Client: The cysteine that accepts a methyl group from damaged DNA stands out at this site. The target is methylated-DNA--protein-cysteine methyltransferase from Gammaproteobacteria: MKNQRAFQIISTPLGDMLIQSFNEKLTHCDFIEGKIYRSLHNIKKQKNYCRKTTLLTETQYQLHQYFNGELHQFDLPLAAQGTTFQQKVWQALQTITYGETRSYAEIATKIHAPGAARAVGAANGKNPLAIIVPCHRIIGSNGSLTGYAGGLDRKKALLHLEQSIAG

The starting minibinder has 85 residues: SKKKKYKKYKKELDKIIKKLRKVVKKLKDKGKANKADILIDMAYDVALYVAEEAAKGNKNMKKLFEQFMEGFQELLEEYEEIIKQ

Predicted starting complex, target first:
């Protein structure tokens, strides 16, 4: 059972996402982009294209509930790989309450690295677990929507969804 | 053997992925690559699974592996073109 890889492609209102696990922990969750998308789209069309797992089934359920506005905090085992600094940033992102935002500088201060706002932004862009680790909830100190790897339209839509429900 | 077939697929895959990672490093030096590492990591993991299934004799997975290799080559060419600009 160790060293098992699994993946699933899910449809969302904002596009298809690929979710991936290794040894029963999530390693990746992100929107499918670019020319490689055609290959990933084609695998989705094959019946039984992946091994069903309890973890990925639960992940799909929680993401579905999130997009329906019914889930505000994910409860999933995560194993995103990254540097110690990246891990600190991603852990701090998970403390941002649904429907709220924080600045890059606020996150830098929270992880005891004041003045590292640009490095926080870089780590935010390297987040391998979009939505679940809420990199869309971090914004520029002037309110600008920068640094979201899934595109500014998706960042706006995720924030709008959360703020509409929370309000 | 299935293990030998898998190693052959993985060797081909790892060659193109190594080239892609080198090019992505150059794109990062130019500030153009925030998403590329994530895309490569995600696609590589799926391609490894597809290679494993192709090695077991699954003809659909063998065809799909070839499509992944073509997609990685196209991505490499796209990234190399961006670097030239």

Consultant: All structures and outcomes here are computed, with the interface judged from predictions rather than measurements. Each mutant is compared with the baseline, the best binder so far.

Client: Would leucine 39 to tyrosine, valine 46 to threonine and glycine 71 to methionine mature affinity?

Consultant: No, predicted affinity erodes sharply, and no reliable pose emerges. In the baseline, Leu39 and, faintly, Gly71 touch the target's Ile36, while Val46 rests on its Phe7, Leu18 and Leu40. Added polarity or bulk may suit these greasy surfaces poorly, but the substitutions cannot be separated.

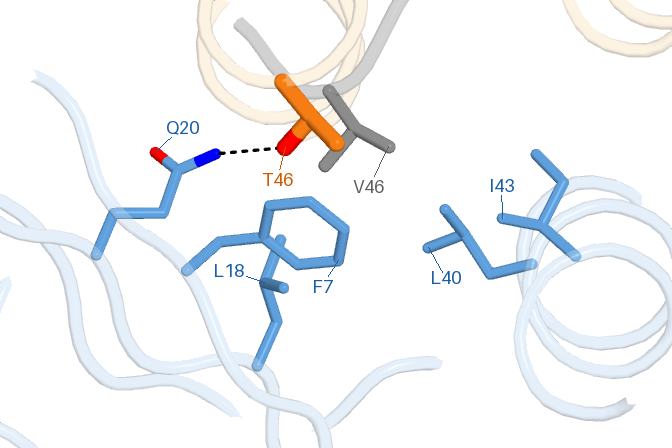
Valine 46 to threonine near the target's Phe7, Leu18 and Leu40, with the old side chain gray, the new orange and target residues blue. Each close-up shows one of several predicted models, with close polar atoms joined by dashes; the text follows the consensus of the predictions, so the two can differ.

Client: Is methionine 42 to lysine tolerated without loss of affinity?

Consultant: No, the model loses affinity. Met42, on the binder's second helix, packs against the target's Leu18, Gln20, His28 and Asp30. Lysine gains a salt bridge to Asp30 but gives up packing on Leu18 and Gln20, apparently a poor trade.

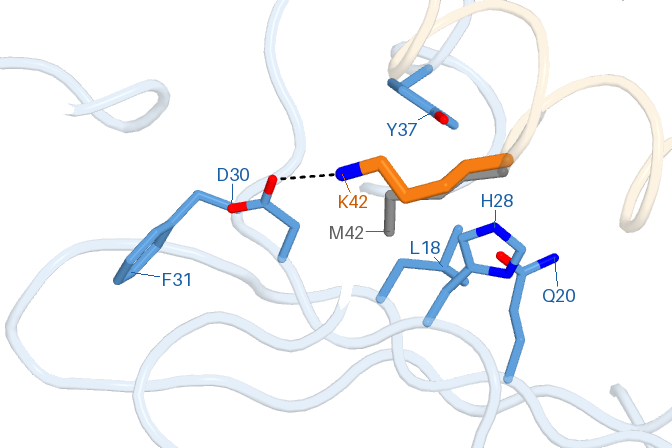
Methionine 42 to lysine beside the target's Leu18, Gln20 and Asp30.

Client: In a word or two, what does phenylalanine 68 to tryptophan do to binding?

Consultant: Steep decline, as predicted. Phe68, on the third helix, sits against the target's Ile36, Ser39 and Leu40. The mutant has no dependable pose, perhaps because the larger ring does not fit.

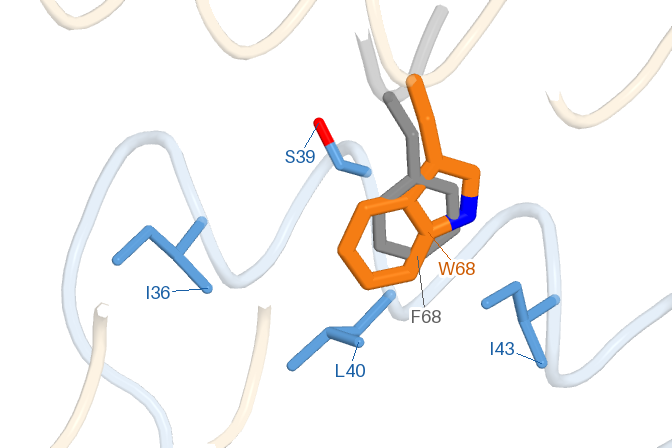
Phenylalanine 68 to tryptophan by the target's Ile36, Ser39 and Leu40.

Client: How does a mutant with methionine 42 to lysine, tyrosine 49 to aspartate and lysine 59 to glutamate fare?

Consultant: Far worse in the prediction, with no trustworthy placement. Lys42 already costs something alone, and Asp49 removes a ring that packs on the target's Phe7 and Cys50. The binder's Lys59 has no lasting contact to lose.

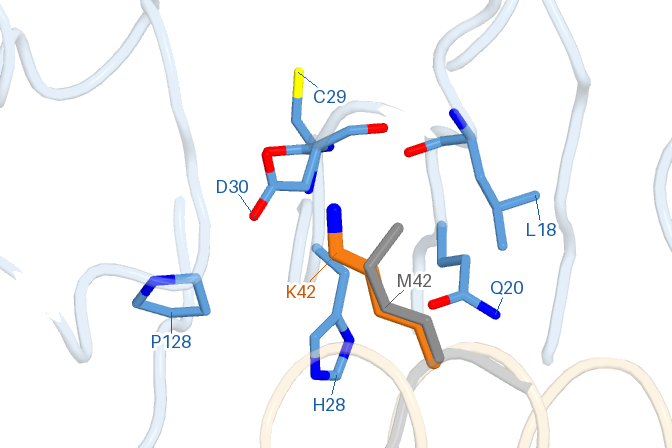
Methionine 42 to lysine, overlaid on the baseline pose, near the target's Leu18 and Asp30.

Client: Characterise the effect of lysine 28 to leucine, leucine 39 to phenylalanine and phenylalanine 68 to glycine.

Consultant: Very unfavourable: modelled binding suffers and the pose is uncertain. Leu28 removes a positive charge near the target's Lys126, but Phe39 adds bulk by its Ile36 and Gly68 deletes a packing ring. That deletion is a plausible, unproven culprit.

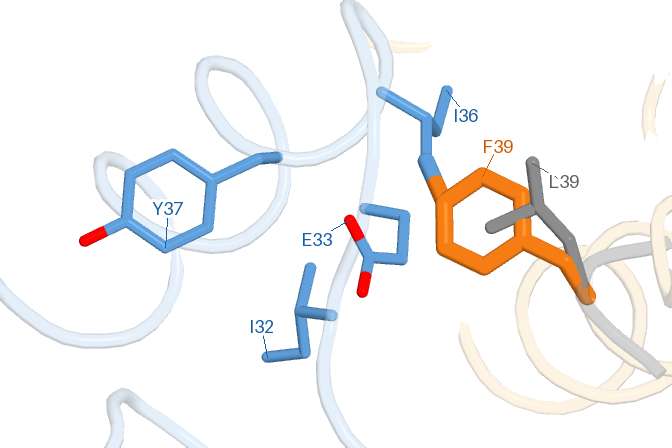
Leucine 39 to phenylalanine near the target's Ile32 and Ile36.

Client: Would lysine 35 to glutamine, glutamine 67 to lysine and glycine 71 to arginine count as affinity-maturing?

Consultant: No, computed affinity falls heavily, without a credible pose. Gln35 cannot keep the binder loop's salt bridge to the target's Glu33. Position 67 normally hydrogen-bonds to the target's Ser39, and the two new positive charges may be unwelcome near its Arg38.

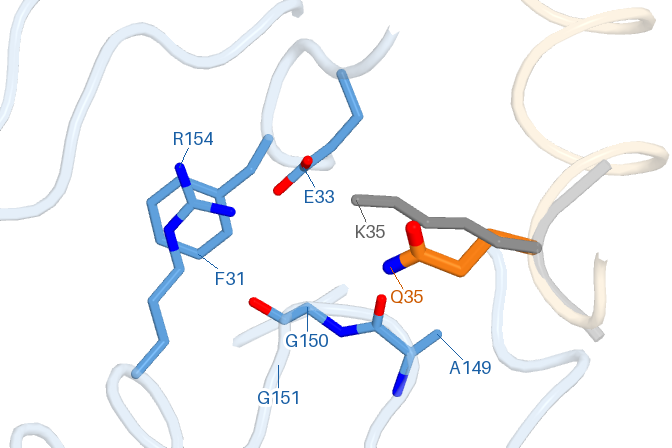
Lysine 35 to glutamine, overlaid on the baseline pose, by the target's Glu33 and Ala149.

Client: Is tyrosine 49 to isoleucine tolerated?

Consultant: No, affinity is expected to drop. Isoleucine still meets the target's Phe7 and adds Arg5 and Ala6, but leaves Cys50, while the binder's Leu39 slips off the target's Ile36. A flat ring probably suits this spot better.

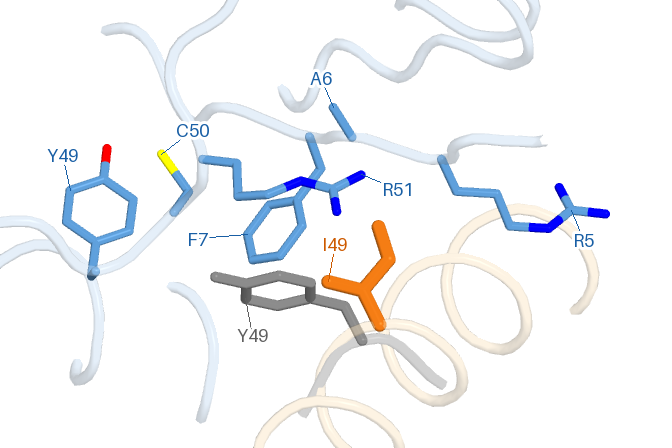
Tyrosine 49 to isoleucine beside the target's Arg5, Phe7 and Cys50.

Client: What follows from lysine 35 to arginine?

Consultant: Improvement, by prediction. The loop's salt bridge moves from the target's Glu33 to Asp30, and its Ala149 contacts go, though its like-charged Arg154 stays close. The binder's Asn34 also gains packing on the target's Gly125. Arginine's broad charged tip may reach Asp30 more readily. Arg35 joins the baseline.

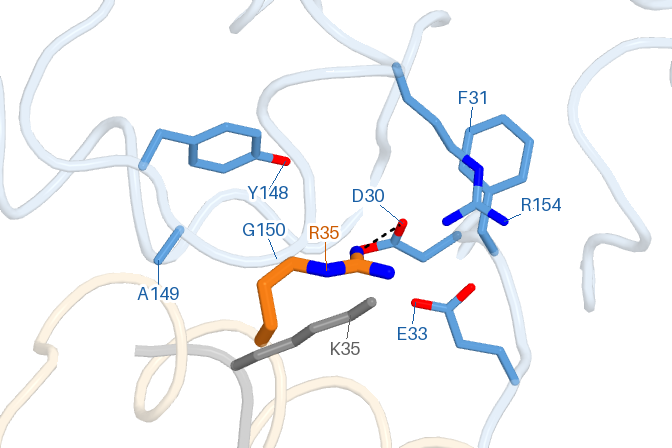
Lysine 35 to arginine among the target's Asp30, Glu33 and Arg154.

Client: How do leucine 39 to phenylalanine, glutamine 67 to asparagine and leucine 75 to tyrosine compare with that baseline?

Consultant: They fare much worse in the model. Phe39 leaves the target's Ile36, the shorter Asn67 loses hydrogen bonds to its Ser39 and Asn42, and Tyr75 shifts from its Lys35 to Ile36. Any of these could contribute.

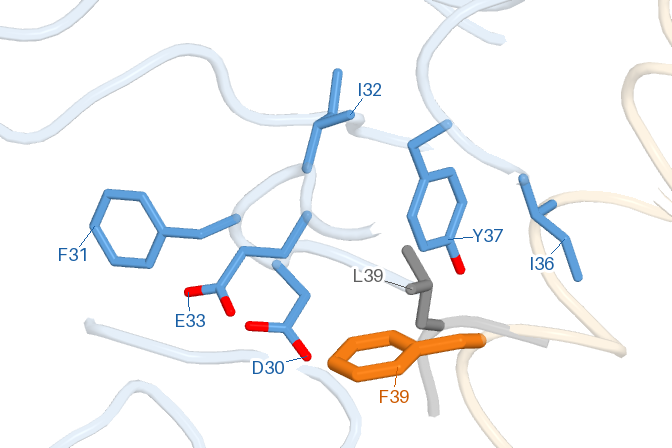
Leucine 39 to phenylalanine near the target's Asp30, Phe31 and Ile36.

Client: What is the effect of lysine 32 to methionine, arginine 35 to glutamine and leucine 48 to lysine?

Consultant: Strongly unfavourable for predicted binding. Gln35 forfeits the bridge to the target's Asp30 and only grazes Glu33 and Ala149. Binder positions 32 and 48 make no persistent contact either way, so the lost charge is the likeliest cause, though it is not isolated.

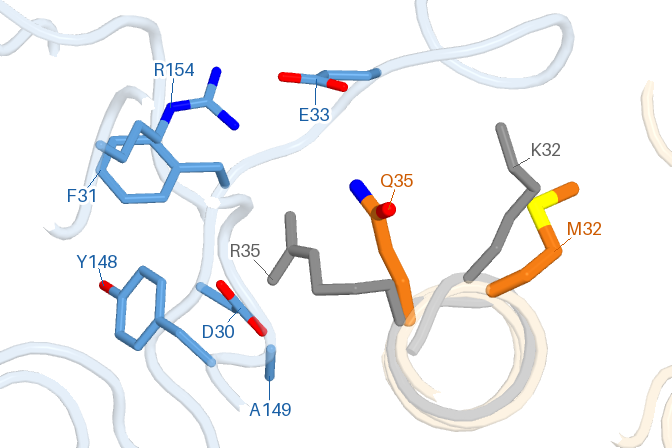
Arginine 35 to glutamine and lysine 32 to methionine, with the target's Asp30 and Glu33.

Client: Would leucine 75 to phenylalanine alone mature affinity?

Consultant: No, it greatly erodes modelled affinity. Like tyrosine, the ring moves from the target's Lys35 to Ile36. The binder's Asn34 and Ile38 lose packing on the target's Gly125 and Asp30, despite new hydrogen bonds from Arg35. The extra bulk seems to disturb how the binder sits.

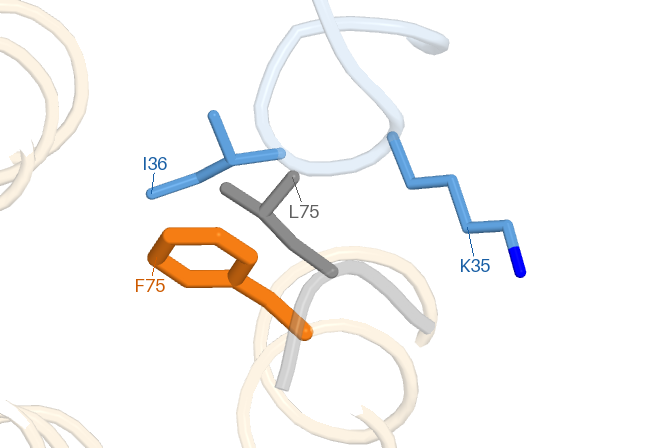
Leucine 75 to phenylalanine by the target's Lys35 and Ile36.

Client: Is methionine 42 to glutamate tolerated?

Consultant: No, the predicted affinity loss is large. Glutamate hydrogen-bonds to the target's Tyr37 but abandons Leu18 and Gln20 and brings negative charge beside Asp30. Since both charges do worse here, methionine's nonpolar packing probably matters.

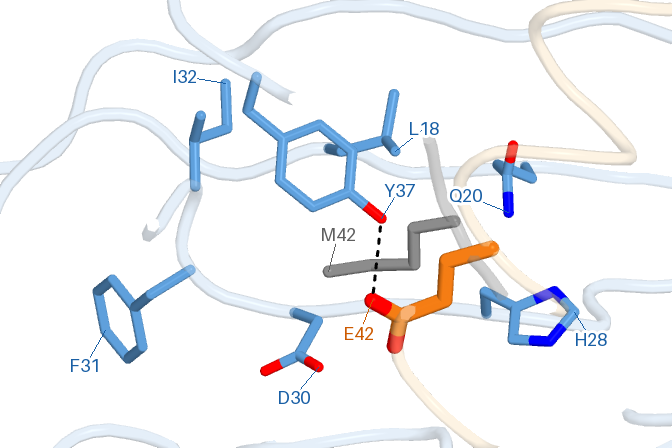
Methionine 42 to glutamate near the target's Leu18, Asp30 and Tyr37.

Client: What is the consequence of glutamate 74 to glutamine?

Consultant: Negligible, as computed. Glu74 only brushes the target's Lys35 in this baseline, and glutamine packs against it. The charge seems dispensable here, and the baseline keeps Glu74.

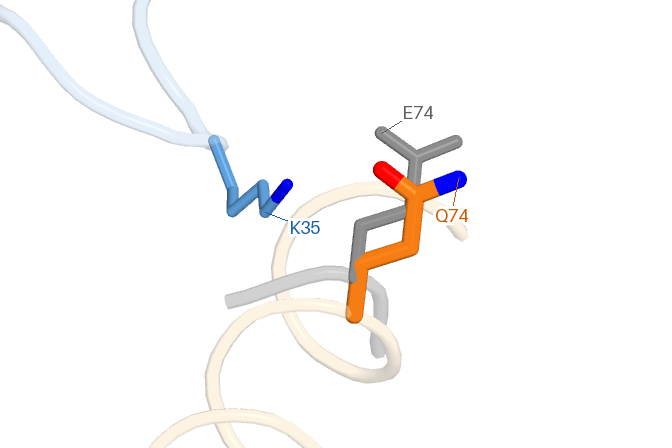
Glutamate 74 to glutamine beside the target's Lys35.

Client: How do methionine 42 to glutamate, tyrosine 49 to phenylalanine and asparagine 60 to glutamine fare?

Consultant: Far worse, the prediction says. Glu42 again crowds the target's Asp30, which could suffice to explain it. Phe49 keeps the target's Phe7 but loses its Ile43 and Tyr49, while Gln60 gains packing on its Gln46.

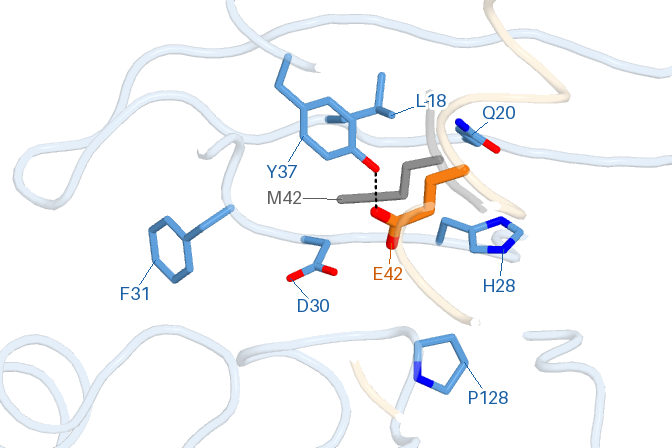
Methionine 42 to glutamate among the target's Gln20, His28 and Asp30.

Client: Characterise isoleucine 38 to tryptophan, valine 46 to isoleucine and phenylalanine 68 to serine.

Consultant: Highly unfavourable for expected binding, with no convincing pose. Ile38 normally packs on the target's Asp30 and Lys126, Val46 on its Phe7, Leu18 and Leu40, and Phe68 on its Ser39 and Leu40. Enlarging two packed residues while shrinking a third may spoil the fit.

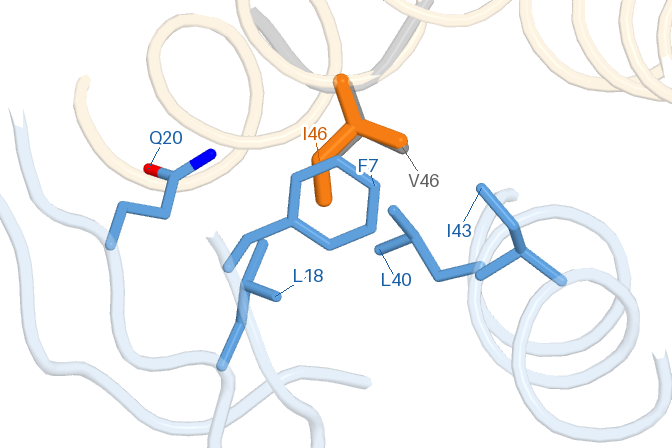
Valine 46 to isoleucine, overlaid on the baseline pose, near the target's Phe7, Leu18 and Leu40.

Client: Would aspartate 45 to asparagine, tyrosine 49 to phenylalanine and glycine 71 to aspartate mature affinity?

Consultant: Yes, predicted affinity matures. Asp45 only skims the target's Arg5 and Gln20, whereas Asn45 packs on the first and hydrogen-bonds to the second. Phe49 loses a hydrogen bond but still packs on the target's Phe7 and Tyr49. Where glycine hardly touches, Asp71 forms a salt bridge with the target's Arg38, hydrogen-bonds to Ser39 and packs on Lys35 and Ile36. That looks valuable, but no substitution can take sole credit. All three are kept.

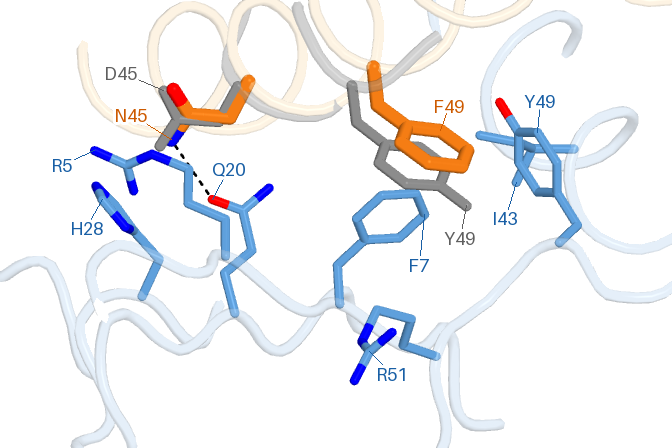
Tyrosine 49 to phenylalanine and aspartate 45 to asparagine, with the target's Arg5, Phe7 and Gln20.

Client: Which design is best overall?

Consultant: The one carrying Arg35, Asn45, Phe49 and Asp71, which has a confident modelled interface and is predicted to bind far better than the start: SKKKKYKKYKKELDKIIKKLRKVVKKLKDKGKANRADILIDMAYNVALFVAEEAAKGNKNMKKLFEQFMEDFQELLEEYEEIIKQ

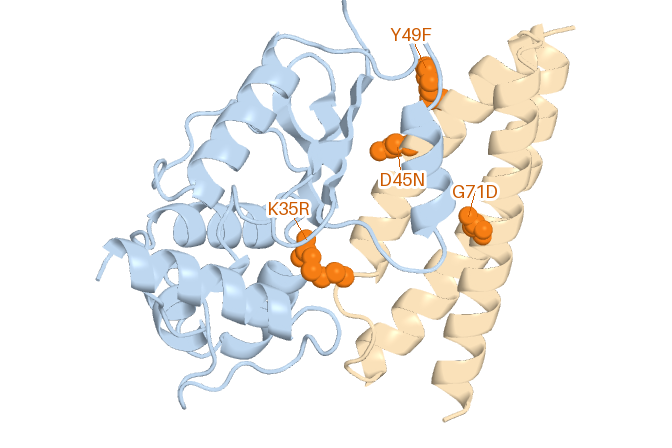
The final complex, target pale blue and binder pale orange, with side chains that differ from the start as orange spheres.

Client: What does this target want from a binder?

Consultant: The predictions favor a closely fitted hydrophobic core: Met42 and Val46 over the target's Leu18, an aromatic ring at 49 on its Phe7, and Leu39 and Phe68 against its Ile36. Around that, they favor Arg35 paired with the target's Asp30 and, as part of a group, Asn45 at its Gln20 and Asp71 at its Arg38 and Ser39. Binder position 74 accepts glutamate or glutamine. They disfavor charge at 42, isoleucine at 49, tryptophan at 68 and a ring in place of Leu75, and every combination that removes Phe68 or the positive charge at 35 also does badly.